# Substitutions in a minibinder against a SnoaL-like protein

The target is a SnoaL-like domain-containing protein from Actinomycetospora.

Target sequence: MTTTTDTATVVRGIYDAFGRGDVPAVLGAFDPEIEWYESTGRIRGTYRGPQGVLDGVFVPISEEWEGFTVDTERLVSEGDVVVAVGTYRATCRATGKAMTSRFAHVWELRDGRAVRFEQIADTESFNAALS

Starting binder: SSFDVFGGLSPRERRLLRRLTMLMVKMKQNGPTEDDLEEFKDVLDDAEEAAEEIDPKDVKKKRAFRFYLRIARGFYKRNKYILKLQ

Predicted complex (target, then binder):
């Protein structure tokens, strides 16, 4: 069985799971010691492991934003690194303001699991909707 | 396409879905144990009860919560079968 060193396929699977709301499938693709970096909003910071990402990123995003989507437009891969470029869209629950923010996500994989994630995004557009 | 399932949950609902989620991740990564499945079943039963208490007017919440429970029920059945086969 040939599986899993196609890093772009693993990352596409993560976005597909995210798009259908399958949080266990998303988190299940992570290494237990994944390092996760966010650059925008109140979630700006660093997180470790699937539980850290769930509690520090996914839950707060769900609480702060309505209809949060991650639309990938382009994936580029080389070796164990995948870069996804796309657009966030959501409405801030507290302010009612619509947000559209461009992002780049840098994924690093090992043995078919994500070991590092870094979010780089248009922080001005993202943060402007919060207040 | 979003993680909206955690938006607008009561503290009890949030605790139940988060625990189901982490148990599924654990069993997916390490394989199921009898203890994991026993806890999962208990949490799932509580989540099913909580789902019956959701305001029927909150259509989006009901739909998202029920979708998540379908994922959890399918996961339970598959992993109970896997454990039975050893």
């Amino acid at each position: 069985m040939t599986t899993t060193t196609d890093t772009a396929t693993v990352v596409r699977g993560i976005y597909d799971a995210f798009g259908r709301g399958d949080v266990p499938a998303v988190l299940g693709a992570f290494d237990p010691e994944i390092e996760w970096y966010e650059s925008t909003g109140r979630i700006r910071g660093t997180y470790r492991g699937p539980q850290g990402v769930l509690d520090g990123v996914f839950v707060p995003i769900s609480e702060e934003w309505e209809g949060f989507t991650v639309d990938t437009e382009r994936l580029v891969s080389e070796g164990d690194v995948v870069v996804a470029v796309g657009t966030y869209r959501a409405t801030c629950r507290a302010t009612g303001k619509a947000m559209t923010s461009r992002f780049a996500h840098v994924w690093e994989l090992r043995d078919g699991r994500a070991v590092r994630f870094e979010q780089i995004a248009d922080t001005e557009s993202f943060n402007a909707a919060l207040s | 396409s979003s993680f909206d399932v955690f938006g607008g949950l009561s503290p009890r609902e949030r605790r139940l879905l988060r625990r189901l989620t982490m148990l599924m991740v654990k069993m997916k990564q390490n394989g199921p144990t009898e203890d994991d499945l026993e806890e999962f079943k208990d949490v799932l039963d509580d989540a099913e009860e909580a789902a019956e208490e959701i305001d029927p007017k909150d259509v989006k919440k009901k739909r998202a919560f029920r979708f998540y429970l379908r994922i959890a029920r399918g996961f339970y059945k598959r992993n109970k079968y896997i454990l039975k086969l050893q």

All structures and binding outcomes here are computed, not measured.

## 1. S2Y

Problem: Binder Ser2, in the opening loop, touches target Phe68. In the model, does S2Y tighten or loosen the complex?

Solution: It loosens the modelled complex, so the starting design remains the parent. Tyr2 meets target Phe18, Gly19 and Val70, while binder Phe6 loses target Val23. The ring may displace the loop.

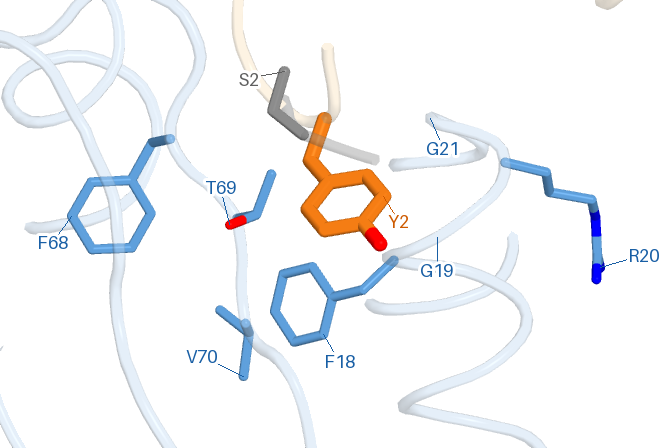
S2Y, with the old side chain gray, the new one orange, and target residues including Phe18, Phe68 and Val70 blue. Throughout, dashed lines are the polar contacts of just the one model drawn; the text follows the consensus of the predictions, so the two can differ.

## 2. F6Y and K28R

Problem: Binder Phe6 rests against target Val23, Leu54 and Val59, and Lys28 in binder helix 1 against target Gly28. Is the F6Y/K28R mutant predicted to bind more tightly than the parent?

Solution: No, about as tightly, and the parent stays. Tyr6 keeps the same partners, suggesting either ring fits, while Arg28 shifts to target Ala25.

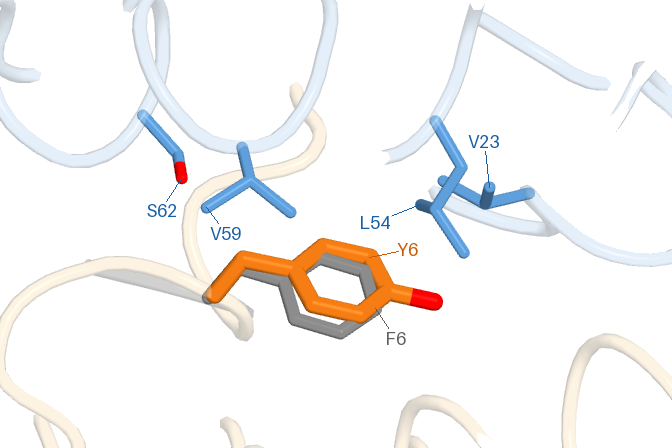
F6Y with target Val23, Leu54 and Val59.

## 3. K28Y

Problem: Binder Lys28 touches target Gly28. Is predicted binding better, worse or the same with K28Y?

Solution: Better, and this mutant becomes the parent. Tyr28 covers target Pro24, Ala25 and Gly28, whose small side chains probably suit a flat ring. Binder Asp4 also gains a salt bridge to target Arg93, and binder Gln29 a backbone hydrogen bond to target Arg113.

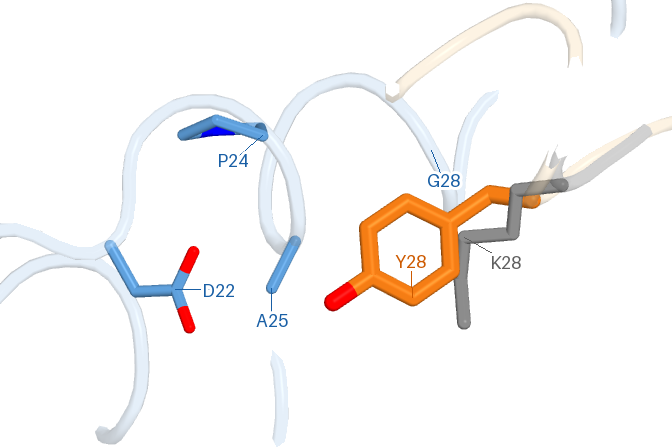
K28Y with target Pro24, Ala25 and Gly28.

## 4. V25A and Q29R

Problem: In binder helix 1, Val25 touches target Leu27 and Pro50, while Gln29 meets target Pro32 and hydrogen-bonds with Arg113 and the Phe30 backbone. With V25A and Q29R, does the modelled binder hold on differently?

Solution: Yes, its predicted hold weakens. Ala25 touches target Pro24 and Leu27 but loses Pro50. Arg29 adds a hydrogen bond to the target's Leu27 backbone, yet brings positive charge near Arg113. Lost packing or repulsion could be responsible.

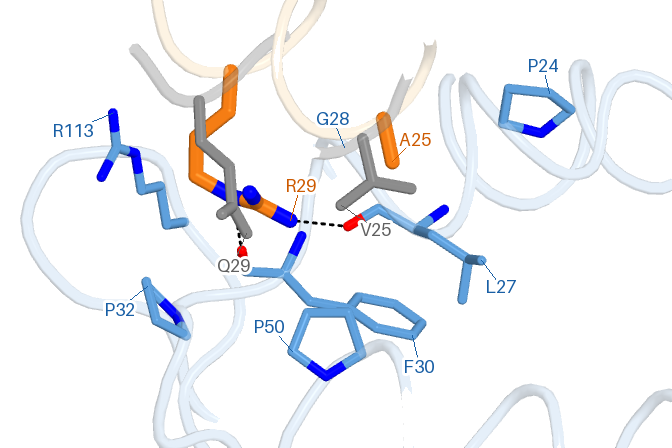
V25A and Q29R with target Leu27, Pro50 and Arg113.

## 5. S1D and Y68W

Problem: Binder Ser1 touches target Gly67 and hydrogen-bonds to the Phe68 backbone; Tyr68, in binder helix 3, lies against target Pro24. Do S1D and Y68W tighten or loosen the computed complex?

Solution: They loosen it greatly. Trp68 retains Pro24, but Asp1 only grazes target Gly19 and Arg20, and binder Gly7 loses its hydrogen bond to target Ser62. A less anchored loop is plausible, though neither substitution is isolated.

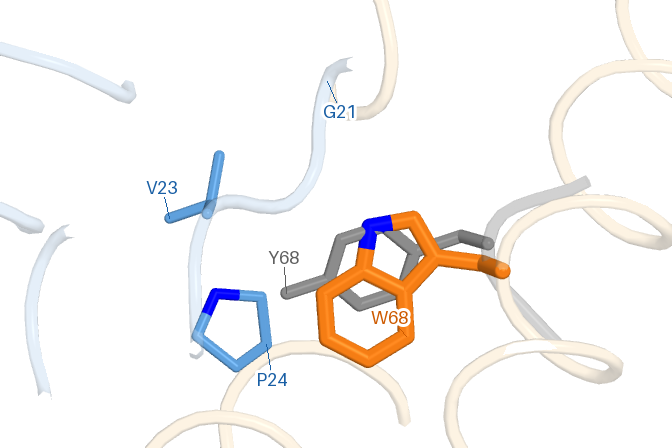
Y68W with target Gly21, Val23 and Pro24.

## 6. D4P and R18Y

Problem: Binder Asp4 pairs with target Arg93 and hydrogen-bonds to the Gly67 backbone. Arg18, in binder helix 1, touches target Gln51 and pairs with Asp55. Is the D4P/R18Y mutant predicted to bind better, worse or the same?

Solution: Worse. Tyr18 hydrogen-bonds to target Asp55 and touches Leu54 and Val59, while Pro4 meets target Val23. Both salt bridges disappear, as does one between binder Lys60 and target Glu66, perhaps outweighing the new packing.

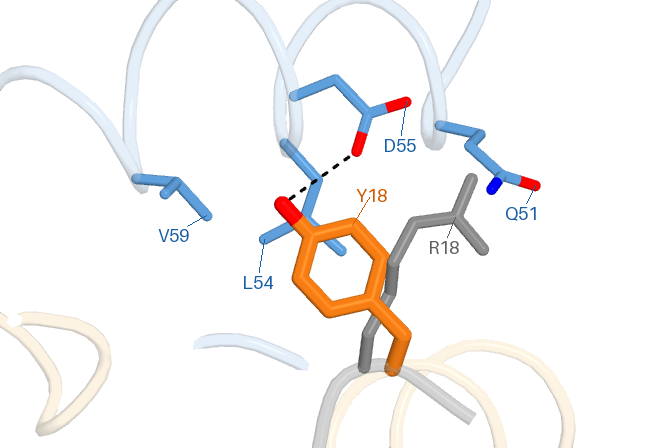
R18Y with target Leu54, Asp55 and Val59.

## 7. Q29V

Problem: Binder Gln29 reaches target Phe30, Pro32 and Arg113. Does the Q29V mutant bind more tightly than the parent in the model?

Solution: No, the prediction is far weaker binding. Val29 merely brushes target Gly28 and Arg113, and binder Thr21 loses target Pro24. Short, branched valine probably cannot span the gap.

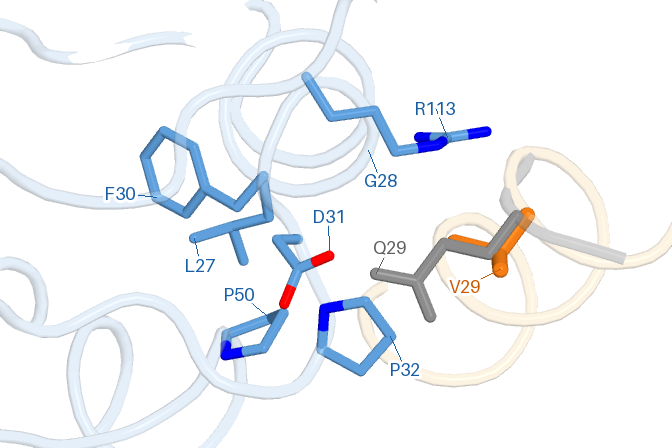
Q29V with target Phe30, Pro32 and Arg113.

## 8. R14D and M22Y

Problem: In binder helix 1, Arg14 forms a salt bridge with target Glu63, and Met22 nestles against target Pro50, Gln51 and Leu54. If we swap in R14D and M22Y, does the predicted hold change?

Solution: Yes, it weakens. The binder sits differently, and neither new residue keeps a stable contact. Aspartate may repel Glu63, or tyrosine may fit poorly where flexible methionine lay.

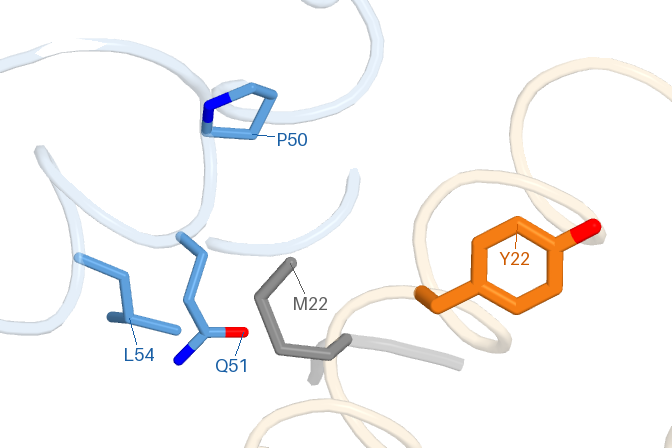
M22Y with target Pro50, Gln51 and Leu54.

## 9. F3A

Problem: Phe3, in the binder's opening loop, sits among target Phe18, Val23 and Phe58. Does F3A tighten or loosen the modelled complex?

Solution: It loosens it greatly. Ala3 finds no lasting contact, and the binder changes position. Filling this hydrophobic patch appears to anchor the whole arrangement.

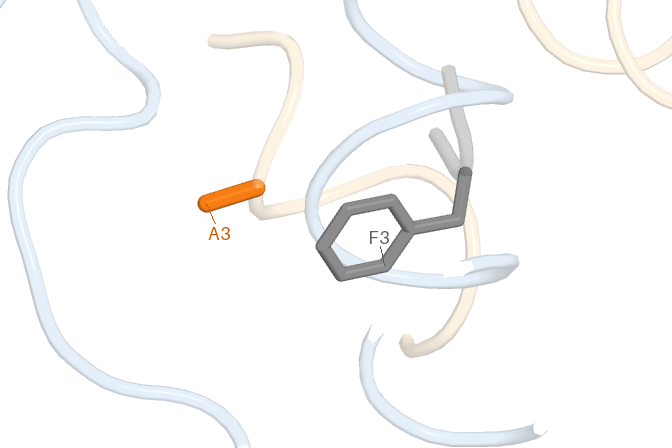
F3A, with the parent overlaid on the mutant's placement and no target residue near enough to draw.

## 10. D4Y and R18K

Problem: Binder Asp4 engages target Gly67 and Arg93, and binder Arg18 engages target Gln51 and Asp55. Do D4Y and R18K leave computed binding better, worse or the same?

Solution: Far worse. Lys18 keeps the Asp55 salt bridge and touches target Val59, but Tyr4 only skims target Ser62 and Arg93. Binder Phe3 and Lys60 lose target Val23 and Glu66, respectively. Removing Asp4 is the likelier cause, though it is never tested alone.

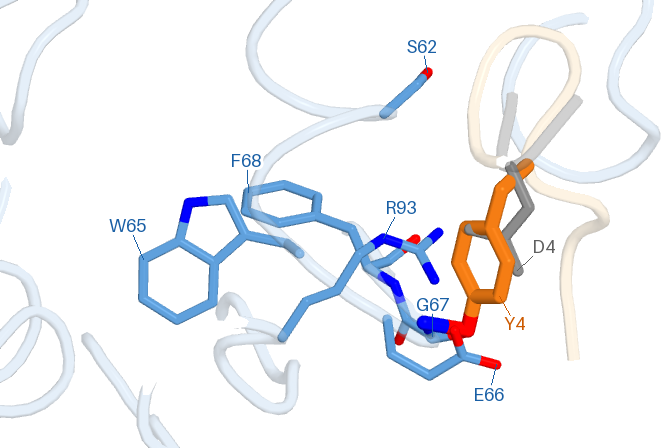
D4Y with target Ser62, Gly67 and Arg93.

## 11. G7A and R18H

Problem: The backbone of binder Gly7 hydrogen-bonds to target Ser62, while binder Arg18 meets target Gln51 and Asp55. Is the G7A/R18H mutant expected to bind more tightly than the parent?

Solution: Yes, more tightly in the model, and both substitutions carry forward. His18 hydrogen-bonds to target Asp55 and touches Gln51 and Leu54; Ala7 grazes target Ser62 and Arg93. Binder Phe3 trades target Val23 for Ser62 and Phe68, and binder Thr21 loses target Pro24. The loop may settle better, but credit cannot be divided.

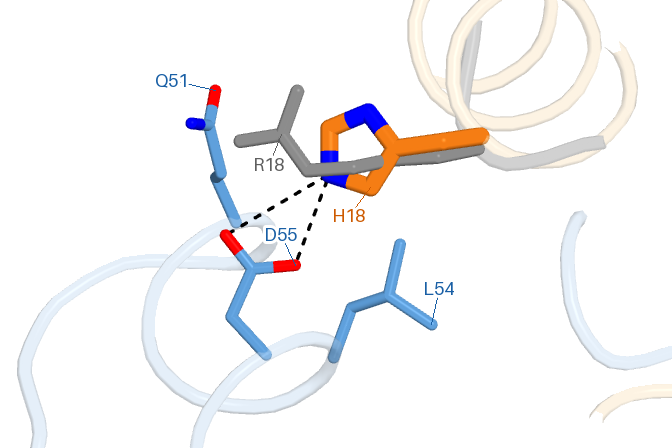
R18H with target Gln51, Leu54 and Asp55.

## 12. F3Q and M22Q

Problem: Binder Phe3 now contacts target Phe18, Phe58, Ile61, Ser62 and Phe68, and binder Met22 touches target Gln51. With F3Q and M22Q, does the modelled binder hold on differently?

Solution: Yes, its predicted hold is far weaker. The binder repositions, and neither glutamine finds a consistent partner. A polar amide probably suits the hydrophobic patch around position 3 poorly, though M22Q may contribute.

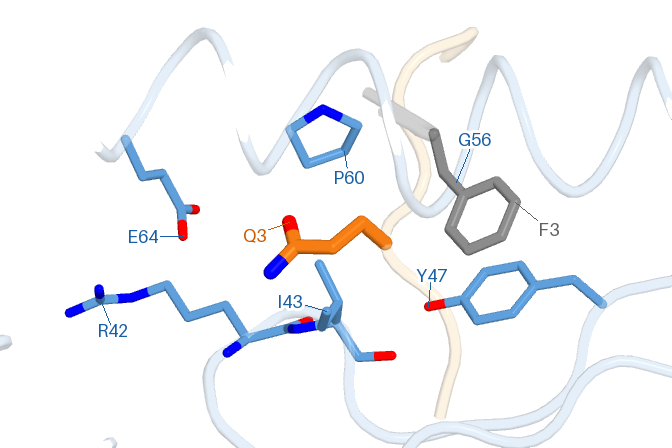
F3Q, with the parent overlaid on the mutant's placement, near target Arg42, Ile43, Tyr47 and Pro60.

## 13. S2P and F3L

Problem: Binder Ser2 touches target Phe18 and Gly21, hydrogen-bonding to the former's backbone, while binder Phe3 fills the hydrophobic patch. Do S2P and F3L tighten or loosen the computed complex?

Solution: They tighten it, and this mutant becomes the parent. Pro2 rests on target Phe18, and Leu3 keeps target Phe18, Phe58, Ile61 and Ser62. An aromatic ring thus seems unnecessary. Proline may stiffen the loop, although either substitution could supply the gain.

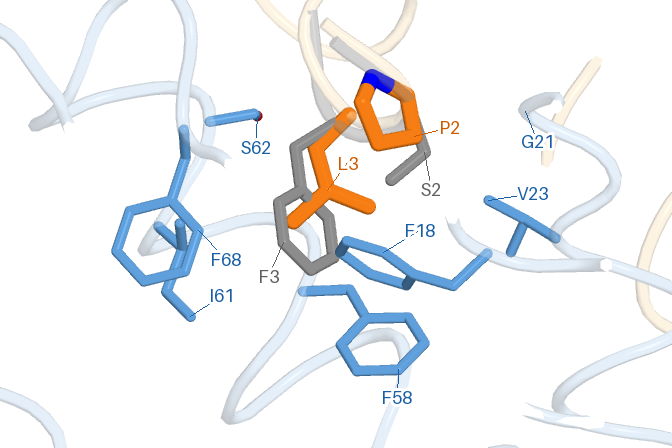
S2P and F3L with target Phe18, Phe58 and Ile61.

## 14. M22Y and Y68L

Problem: Binder Met22 touches target Gln51, and binder Tyr68 touches target Pro24. Is the M22Y/Y68L mutant predicted to bind better, worse or the same?

Solution: Far worse. The model cannot place the binder reliably, so contacts offer no explanation. Both mutants containing M22Y fare poorly, but each carries another substitution.

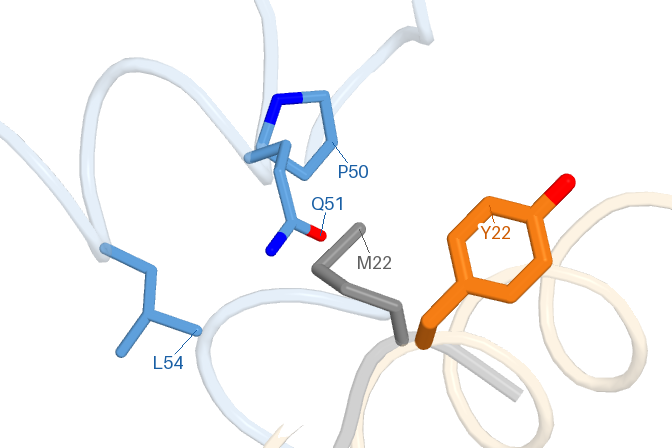
M22Y with target Pro50, Gln51 and Leu54.

## 15. M24Q and Q29L

Problem: In binder helix 1, Met24 touches target Pro24, and Gln29 meets target Phe30, Pro32 and Arg113. Does the modelled M24Q/Q29L mutant bind more tightly than the parent?

Solution: No, predicted binding is about equal, and the parent stays. Gln24 keeps Pro24, while Leu29 lies against Pro32 and Arg113 without the hydrogen bonds. Compared with valine, this suggests that reach matters more than polarity.

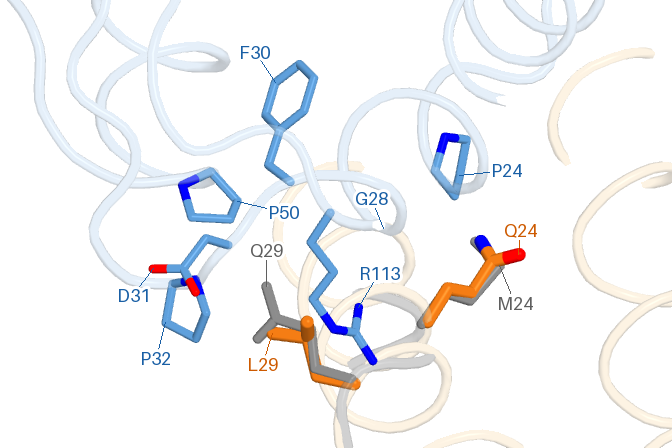
M24Q and Q29L with target Pro24, Pro32 and Arg113.

## 16. A7L and Y68N

Problem: Binder Ala7 rests on target Ser62, and binder Tyr68 on target Pro24. If we swap in A7L and Y68N, does the predicted hold change?

Solution: Yes, it weakens. Leu7 touches target Ser62 and Arg93, but Asn68 has no stable partner. Binder Pro2 gains target Gly19, while binder Asp4 and Lys60 lose their bonds to target Gly67 and Glu66. Loop crowding or the missing ring could explain this.

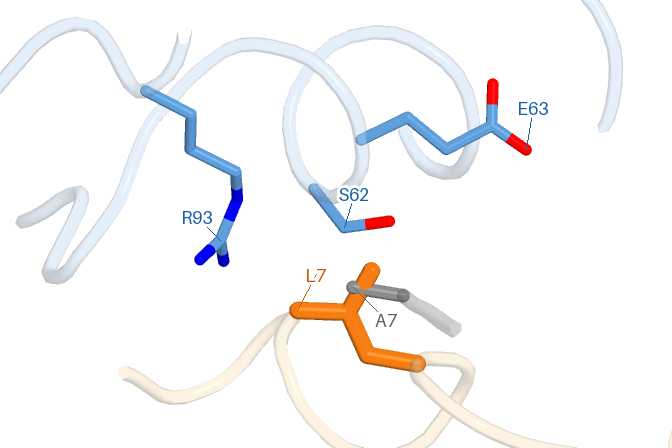
A7L with target Ser62, Glu63 and Arg93.

## What this target wants

The best design is mutant 13, carrying S2P, F3L, G7A, R18H and K28Y. It is predicted to bind far better than the start.

Final binder: SPLDVFAGLSPRERRLLHRLTMLMVKMYQNGPTEDDLEEFKDVLDDAEEAAEEIDPKDVKKKRAFRFYLRIARGFYKRNKYILKLQ

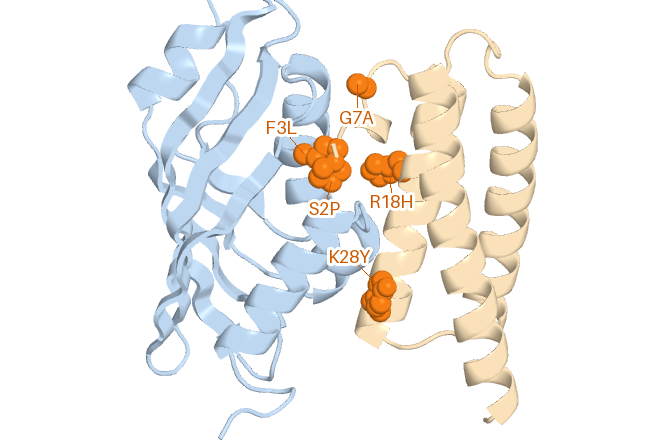
The final complex, with the target pale blue, the binder pale orange and substituted side chains as orange spheres.

In the binder's opening loop, the predictions favor a sizeable hydrophobic residue at position 3, leucine or phenylalanine, against target Phe18 and Phe58. Paired substitutions suggest keeping proline at 2, alanine at 7, and aspartate at 4 facing target Arg93.

Along the binder's helices, they favor tyrosine at 28 over target Pro24, Ala25 and Gly28, and glutamine or leucine at 29 to reach target Pro32. With less certainty, they support histidine at 18 beside target Asp55, and retaining binder Met22, Val25 and Tyr68.

The clearest things to avoid in the binder are tyrosine at 2, alanine at 3 and valine at 29. Glutamine at 3, tyrosine at 22 and positive charge near target Arg113 are also suspect, though each appears only alongside another substitution.